Nanobody design against yeast prephenate dehydrogenase

The target is prephenate dehydrogenase [NADP(+)] (TYR1), an enzyme of tyrosine biosynthesis in Saccharomyces cerevisiae.

Target sequence: KVIGIIGLGDMGLLYANKFTDAGWGVICCDREEYYDELKEKYASAKFELVKNGHLVSRQSDYIIYSVEASNISKIVATYGPSSKVGTIVGGQTSCKLPEIEAFEKYLPKDCDIITVHSLHGPKVNTEGQPLVIINHRSQYPESFEFVNSVMACLKSKQVYLTYEEHDKITADTQAVTHAAFLSMGSAWAKIKIYPWTLGVNKWYGGLENVKVNISLRIYSNKWHVYAGLAITNPSAHQQILQYATSATELFSLMIDNKEQELTDRLLKAKQFVFGKHTGLLLLD

Starting nanobody (VHH) sequence: EVQLLESGGGEVQPGGSLRLSCAASGFTFSSYEMSWYRQAPGKQREWVSTITSGGDTNYASSVKGRFTISRDNAKNTLYLQMSSLRAEDTAVYYCAKDTGYGWSDYGEDYWGQGTLVTVKP

Backbone model:
Amino acid sequence: KVIGIIGLGDMGLLYANKFTDAGWGVICCDREEYYDELKEKYASAKFELVKNGHLVSRQSDYIIYSVEASNISKIVATYGPSSKVGTIVGGQTSCKLPEIEAFEKYLPKDCDIITVHSLHGPKVNTEGQPLVIINHRSQYPESFEFVNSVMACLKSKQVYLTYEEHDKITADTQAVTHAAFLSMGSAWAKIKIYPWTLGVNKWYGGLENVKVNISLRIYSNKWHVYAGLAITNPSAHQQILQYATSATELFSLMIDNKEQELTDRLLKAKQFVFGKHTGLLLLD
Amino acid sequence: EVQLLESGGGEVQPGGSLRLSCAASGFTFSSYEMSWYRQAPGKQREWVSTITSGGDTNYASSVKGRFTISRDNAKNTLYLQMSSLRAEDTAVYYCAKDTGYGWSDYGEDYWGQGTLVTVKP
């Protein structure tokens, strides 16, 4: 069986190399205009580079779309119809709803849909890292077992979710955190205070330095990447709204001088964070 | 420096037609895949159509059969012929030169300023 990878960004390349090292036949492409460049760049690679996704799709029994969520619809519309009868198709996007919609809309109906998300960066050793596997549509019982056998070479901790569960968990663990730090930065800008200007390293303790460093990291990335995480993932709306609501409720308790109620609320949150939910922290 | 300039937008009645143009400069136009995107007020920017360097075309399901993408490599110009326009086609339309491996980065430095299409209800 042949594995196809459409997209040779960092994660697609990681998968291509891991699969070929494990003995799988792998056919890869990126944009047609990069073909000559990539052919030279990866002349020594074990995977086969082909000119376009039509060539990948017509030769592959399992296709992985390793593209950003914002492009998944366009790319699947272009290359999905070239898939063979009974091909297994999946992606690697960090927000699954657009990917699932694209596969449902543009793939031949006889394709199975089994998709993944590696919860680590491309330069990290994959062993022990979380790998989400989503069995969305399996018309052939052997398809899920095949995907599991292919992914085994990563030696990752496999986690099985629906795409709805994945997007909800991702919204809670990624989008809300970014929204909180972006909101804090917006507040600083509005009141014209730079907390890291003049004496930050000499005035502030360890926790404040950590906060400033996280804020700087988040704002150093292209803003549309983080806005895309929230906008592209509908589950993020509910989680960000709950964050904003909770922040407003805490402020209301402070301005209304309700010290006991505020204390009770914070103790309840502390119990949740450190109490019965230690297992959830291990997944991150 | 890559420059993309969209034109041809305007107001049109439902069922009407418009032709959008995008003048490109600063790169070898004929070598690159080119796309149209659109963004309605309050919504995400969405992909509309793509044409490869070799002339292969593809369309979002919402516009397939109504819109036609084309390119004139001699004039470094990308076109979008829109017909049977509907109220939901109202948006700012953007011309884009796609960039990056794995389609992982939009080439936001390679987007035009957009041209507004309004389909009156």

The target site includes a helical stretch bearing Y34, E37, L38, E40 and K41, a hydrophobic group formed by I6, V67, I75 and Y79, and loops carrying D30, R31, E68, K123 and K222. Numbering runs sequentially along each chain and follows no antibody scheme. Nothing here is measured in the laboratory: every structure and outcome is a computed prediction. The starting nanobody is the first running best and has no reliable modelled position on the target.

Trial 1 makes the replacement G100W in CDR3, where the glycine has no assignable contacts. The result is a probable predicted loss. The nanobody still lacks a dependable pose, so contacts cannot explain the change.

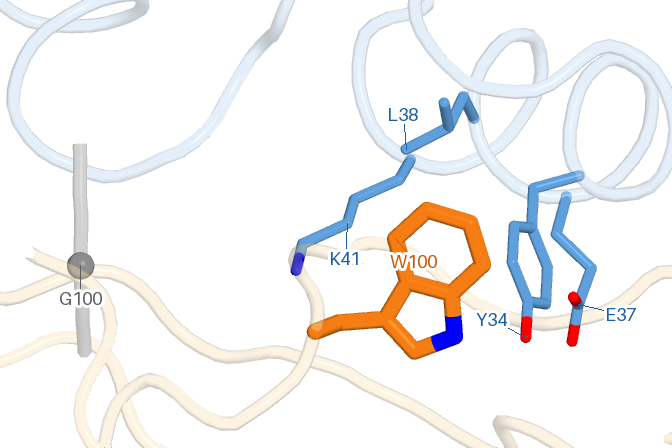
G100W near target Y34, E37, L38 and K41, with the old binder overlaid on the new pose, the old residue gray, the new one orange and target residues blue. The close-ups each come from a single predicted structure, whose polar contacts are dashed; the text follows the consensus of the predictions, so the two can differ.

Trial 2 tests Y101I at the next position, whose partners are likewise unknown. This is predicted to weaken binding, with some doubt. No trustworthy complex emerges to suggest why, and the tyrosine stays.

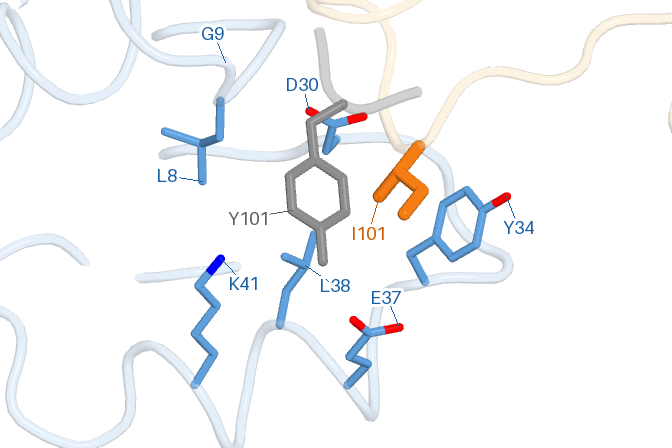
Y101I with nearby target residues, including Y34, E37, L38 and K41.

Trial 3, S53E/S104R, puts charges in place of two serines, in CDR2 and CDR3, that have no defined contacts. It gives a large predicted gain and becomes the running best. The nanobody now settles on the site, with its E53 forming a salt bridge to target K222 and its R104 lying against target E68. Each new side chain meets an opposite charge, which plausibly helps fix the orientation, although the trial does not separate their contributions.

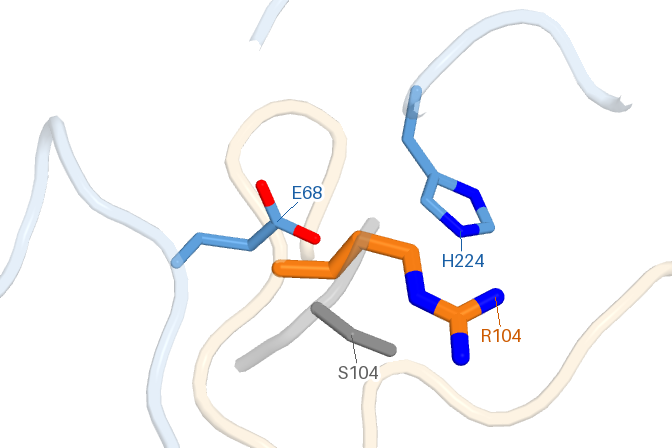
S104R with target E68 and H224.

Trial 4, E53D, shortens the acid that pairs with target K222. The replacement is predicted to be neutral and is not kept. Binder D53 pairs with target K123 instead, while K222 gains a salt bridge to binder D98 and comes against the like-charged binder R104. With two lysines in reach, this part of the target appears to accommodate either acid.

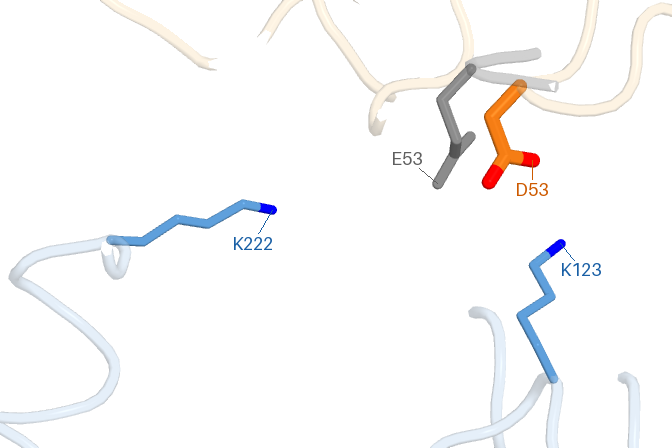
E53D with target K123 and K222.

Trial 5 combines S31D/G107S. In CDR1, S31 only grazes target K222, and in CDR3, G107 has no consistent partner. The pair is predicted to be deleterious, though not with certainty, and is set aside. Binder D31 and S107 make marginal contact with target K123 and R31, respectively. In the framework, R45 gains bonds to target E33 and Y34, and target E40 trades a hydrogen bond with the backbone of binder S61 for a salt bridge with binder K64. These contacts do not clearly explain the result.

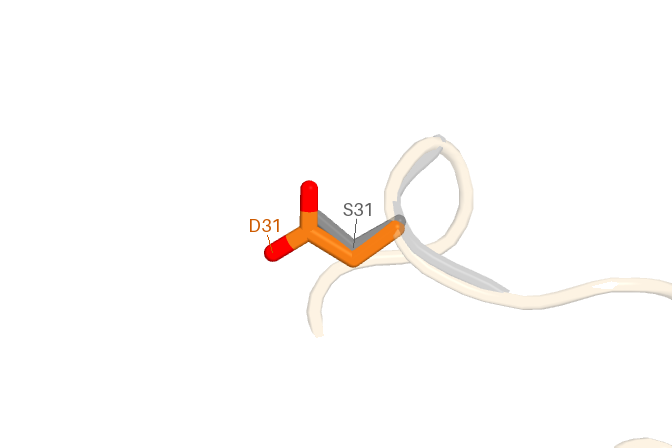
S31D, with the old binder overlaid on the new pose and no target residue close enough to draw.

Trial 6, E53D/N58Y, alters the acid paired with target K222 and a CDR2 asparagine that brushes target K41. Predicted binding is essentially unchanged, and the running best stands. Binder Y58 rests against target E40 and K41, but D53 only just reaches target K123, and E40 again switches from binder S61 to K64. Since E53D alone is also neutral, the larger aromatic side chain seems to add little.

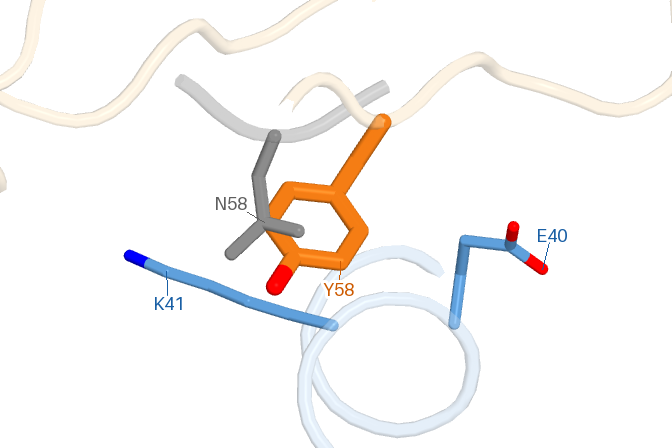
N58Y with target E40 and K41.

Trial 7, E53S/G107S, exchanges the partner of target K222 and the noncontacting CDR3 glycine for serines. A large predicted loss follows, and the nanobody can no longer be placed reliably. Removal of the acid is the likely cause, although G107S is not separated from it. Binder R104 is still present and does not suffice to hold this variant in place.

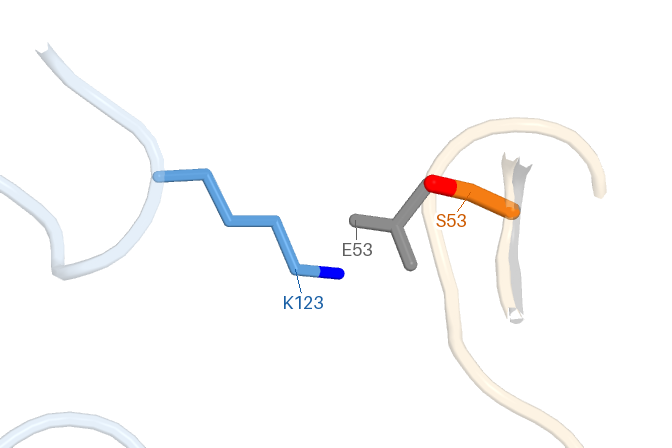
E53S near target K123, with the old binder overlaid on the new pose.

Trial 8 makes three CDR2 replacements, E53D/G54S/N58Y. Beforehand, E53 pairs with target K222, G54 has no regular contact and N58 lightly touches target K41. The combination is predicted to strengthen binding and is carried forward. Binder Y58 and Y101 lie against target K41, and binder K64 takes over from S61 at target E40, while neither D53 nor S54 holds a steady contact. Only G54S distinguishes this variant from that of trial 6, so the serine appears to help in this setting, perhaps by changing the shape of the loop.

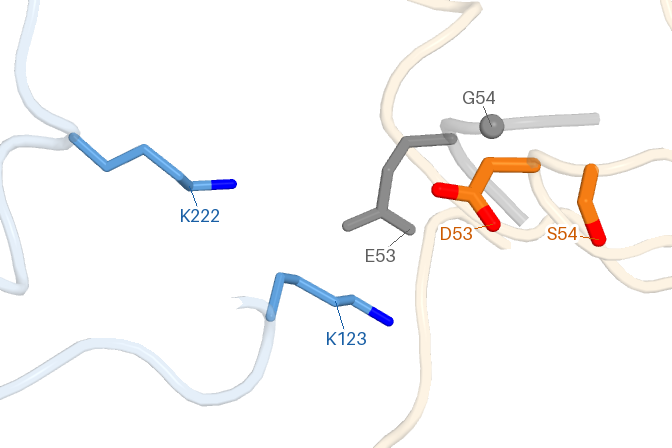
E53D/G54S with target K123 and K222.

Trial 9, S35H/S54G/Y58N, changes a CDR1 serine and restores two original CDR2 residues. Of the three old side chains, only Y58 consistently meets the target, at K41. The outcome is a predicted gain, making S35H/S53D/S104R, relative to the start, the running best. Binder H35 grazes target K41, N58 hydrogen bonds to that lysine's backbone, and W47 lies against it. Binder R45 meets target Y34 and forms a salt bridge with target E37, and binder D53 pairs with target K123, while the K64 bridge to target E40 disappears. This design differs from that of trial 4 only by S35H, which points to the histidine. Given its slight contact, it may act by helping to seat neighbouring residues against the target helix.

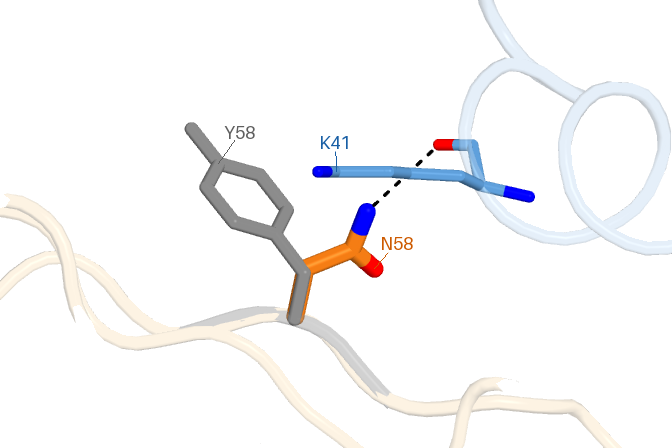
Y58N near target K41, with the old binder overlaid on the new pose.

Trial 10, H35S/D53E/G107S, replaces the histidine beside target K41, the aspartate paired with target K123 and the glycine without a partner. It is predicted to weaken binding greatly. Binder E53 reaches target K222 but also approaches the like-charged target D10. Binder R45 loses target Y34 and E37, and binder S61 loses a hydrogen bond to target E40. New hydrogen bonds from binder S31 and G100 apparently fail to compensate for this looser framework contact with the helix.

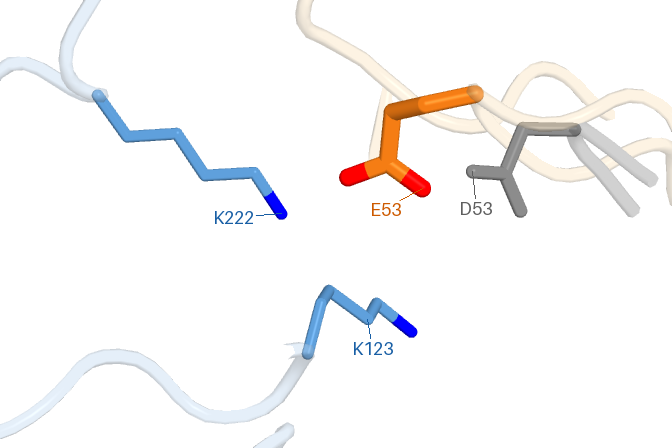
D53E with target K123 and K222.

Trial 11, M34I/D53E/G107S, repeats two of those replacements alongside one in CDR1. Binder M34 and G107 have no stable contacts, while D53 pairs with target K123. The set is predicted to be neutral and is not adopted. Binder E53 only skims K123, I34 and S107 find no partners, and binder E33 comes close to target D10. Because D53E/G107S is tolerated here, the loss in trial 10 most likely reflects removal of H35, unless M34I has a compensating effect.

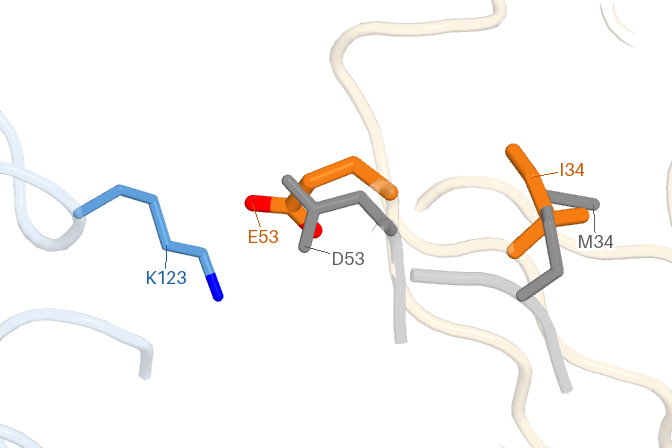
M34I/D53E with target K123.

Trial 12 tests H35S/D53S/R104K. In the running best, H35 borders target K41, D53 pairs with target K123, and R104 makes a backbone hydrogen bond to target R31 while sitting near target K222. The predicted loss is large, and no credible pose remains. Losing both the histidine and the acid could account for it, in line with trials 7 and 10, so lysine at position 104 cannot be judged separately.

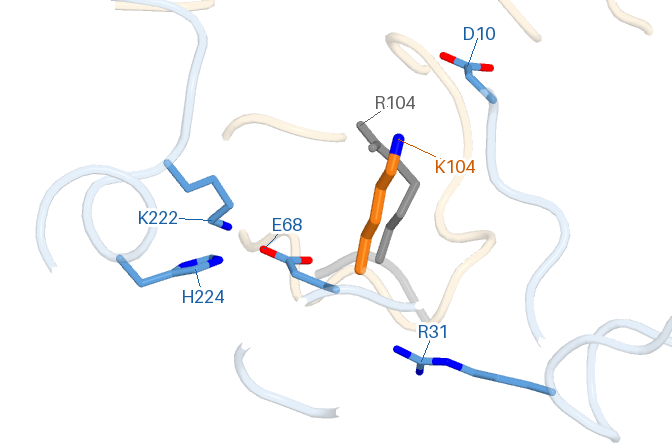
R104K with target D10, R31, E68, K222 and H224.

Trial 13, Y32D/Y110R, introduces charges at two tyrosines, in CDR1 and CDR3, that have no persistent target contact. This is predicted to be deleterious. Binder R110 and the T99 backbone hydrogen bond to target Y34, and binder G100 and Y101 gain contacts with target R31 and L8, respectively. However, the same R45 and S61 interactions lost in trial 10 disappear. The new CDR3 contacts seem to come at the expense of the framework's hold on the helix.

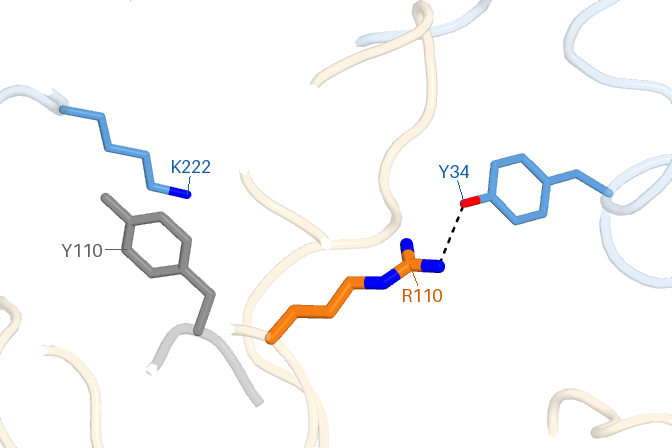
Y110R with target Y34 and K222.

Trial 14 makes S31Y/G102R. Binder S31 has only a glancing contact with target K123, whereas G102 uses its backbone to hydrogen bond with target D30 and the backbone of target E68. The pair produces a large predicted loss, leaving the nanobody without a defined placement. An arginine probably cannot fit where glycine brings the main chain so close to the target, although S31Y may also contribute.

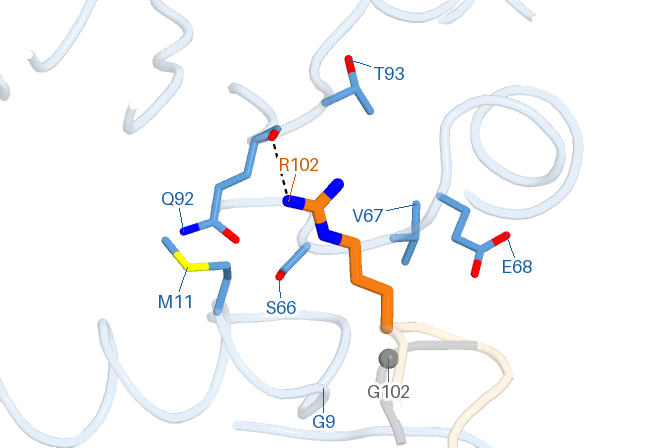
G102R with surrounding target residues, including G9, S66, V67 and E68.

The best design overall is that of trial 9, S35H/S53D/S104R, which shows a large predicted gain over the start and a confidently modelled interface.

Final sequence: EVQLLESGGGEVQPGGSLRLSCAASGFTFSSYEMHWYRQAPGKQREWVSTITDGGDTNYASSVKGRFTISRDNAKNTLYLQMSSLRAEDTAVYYCAKDTGYGWRDYGEDYWGQGTLVTVKP

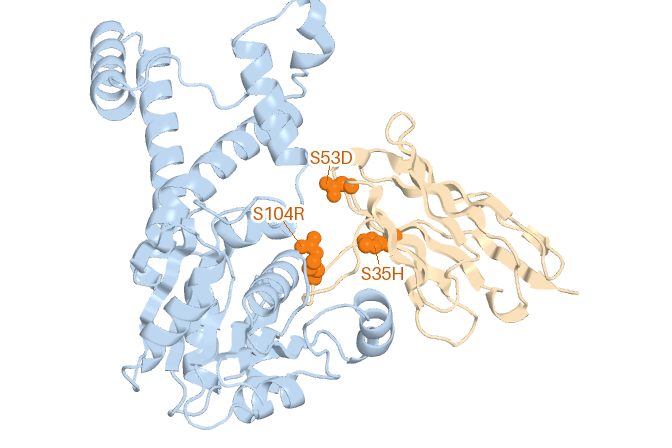
The final complex, with the target pale blue, the binder pale orange and the side chains that differ from the start as orange spheres.

The predictions favor a binder whose CDR3 fits closely into the site. An aromatic Y101 lies along target Y34, E37, L38 and K41, a small G102 supplies backbone hydrogen bonds, and a bulky W103 meets target I6, V67, I75 and Y79. Binder R104 bonds through its backbone to target R31, and binder D105 bonds to target N71. The target helix also engages a broader face of the nanobody: Y37 and R45 pair with target E37, S61 with target E40, and binder E33, W47 and N58 with target K41.

Supporting this interface, the predictions favor histidine at binder position 35 and an acid at 53, within reach of target K123 or K222. Arginine at 104 accompanies every well-placed design, though its own effect is never isolated. The changes to avoid, all inferred from combined replacements, are returning position 35 or 53 to serine, adding bulk at 102, and gaining loop contacts at the cost of the framework's contacts with the target helix.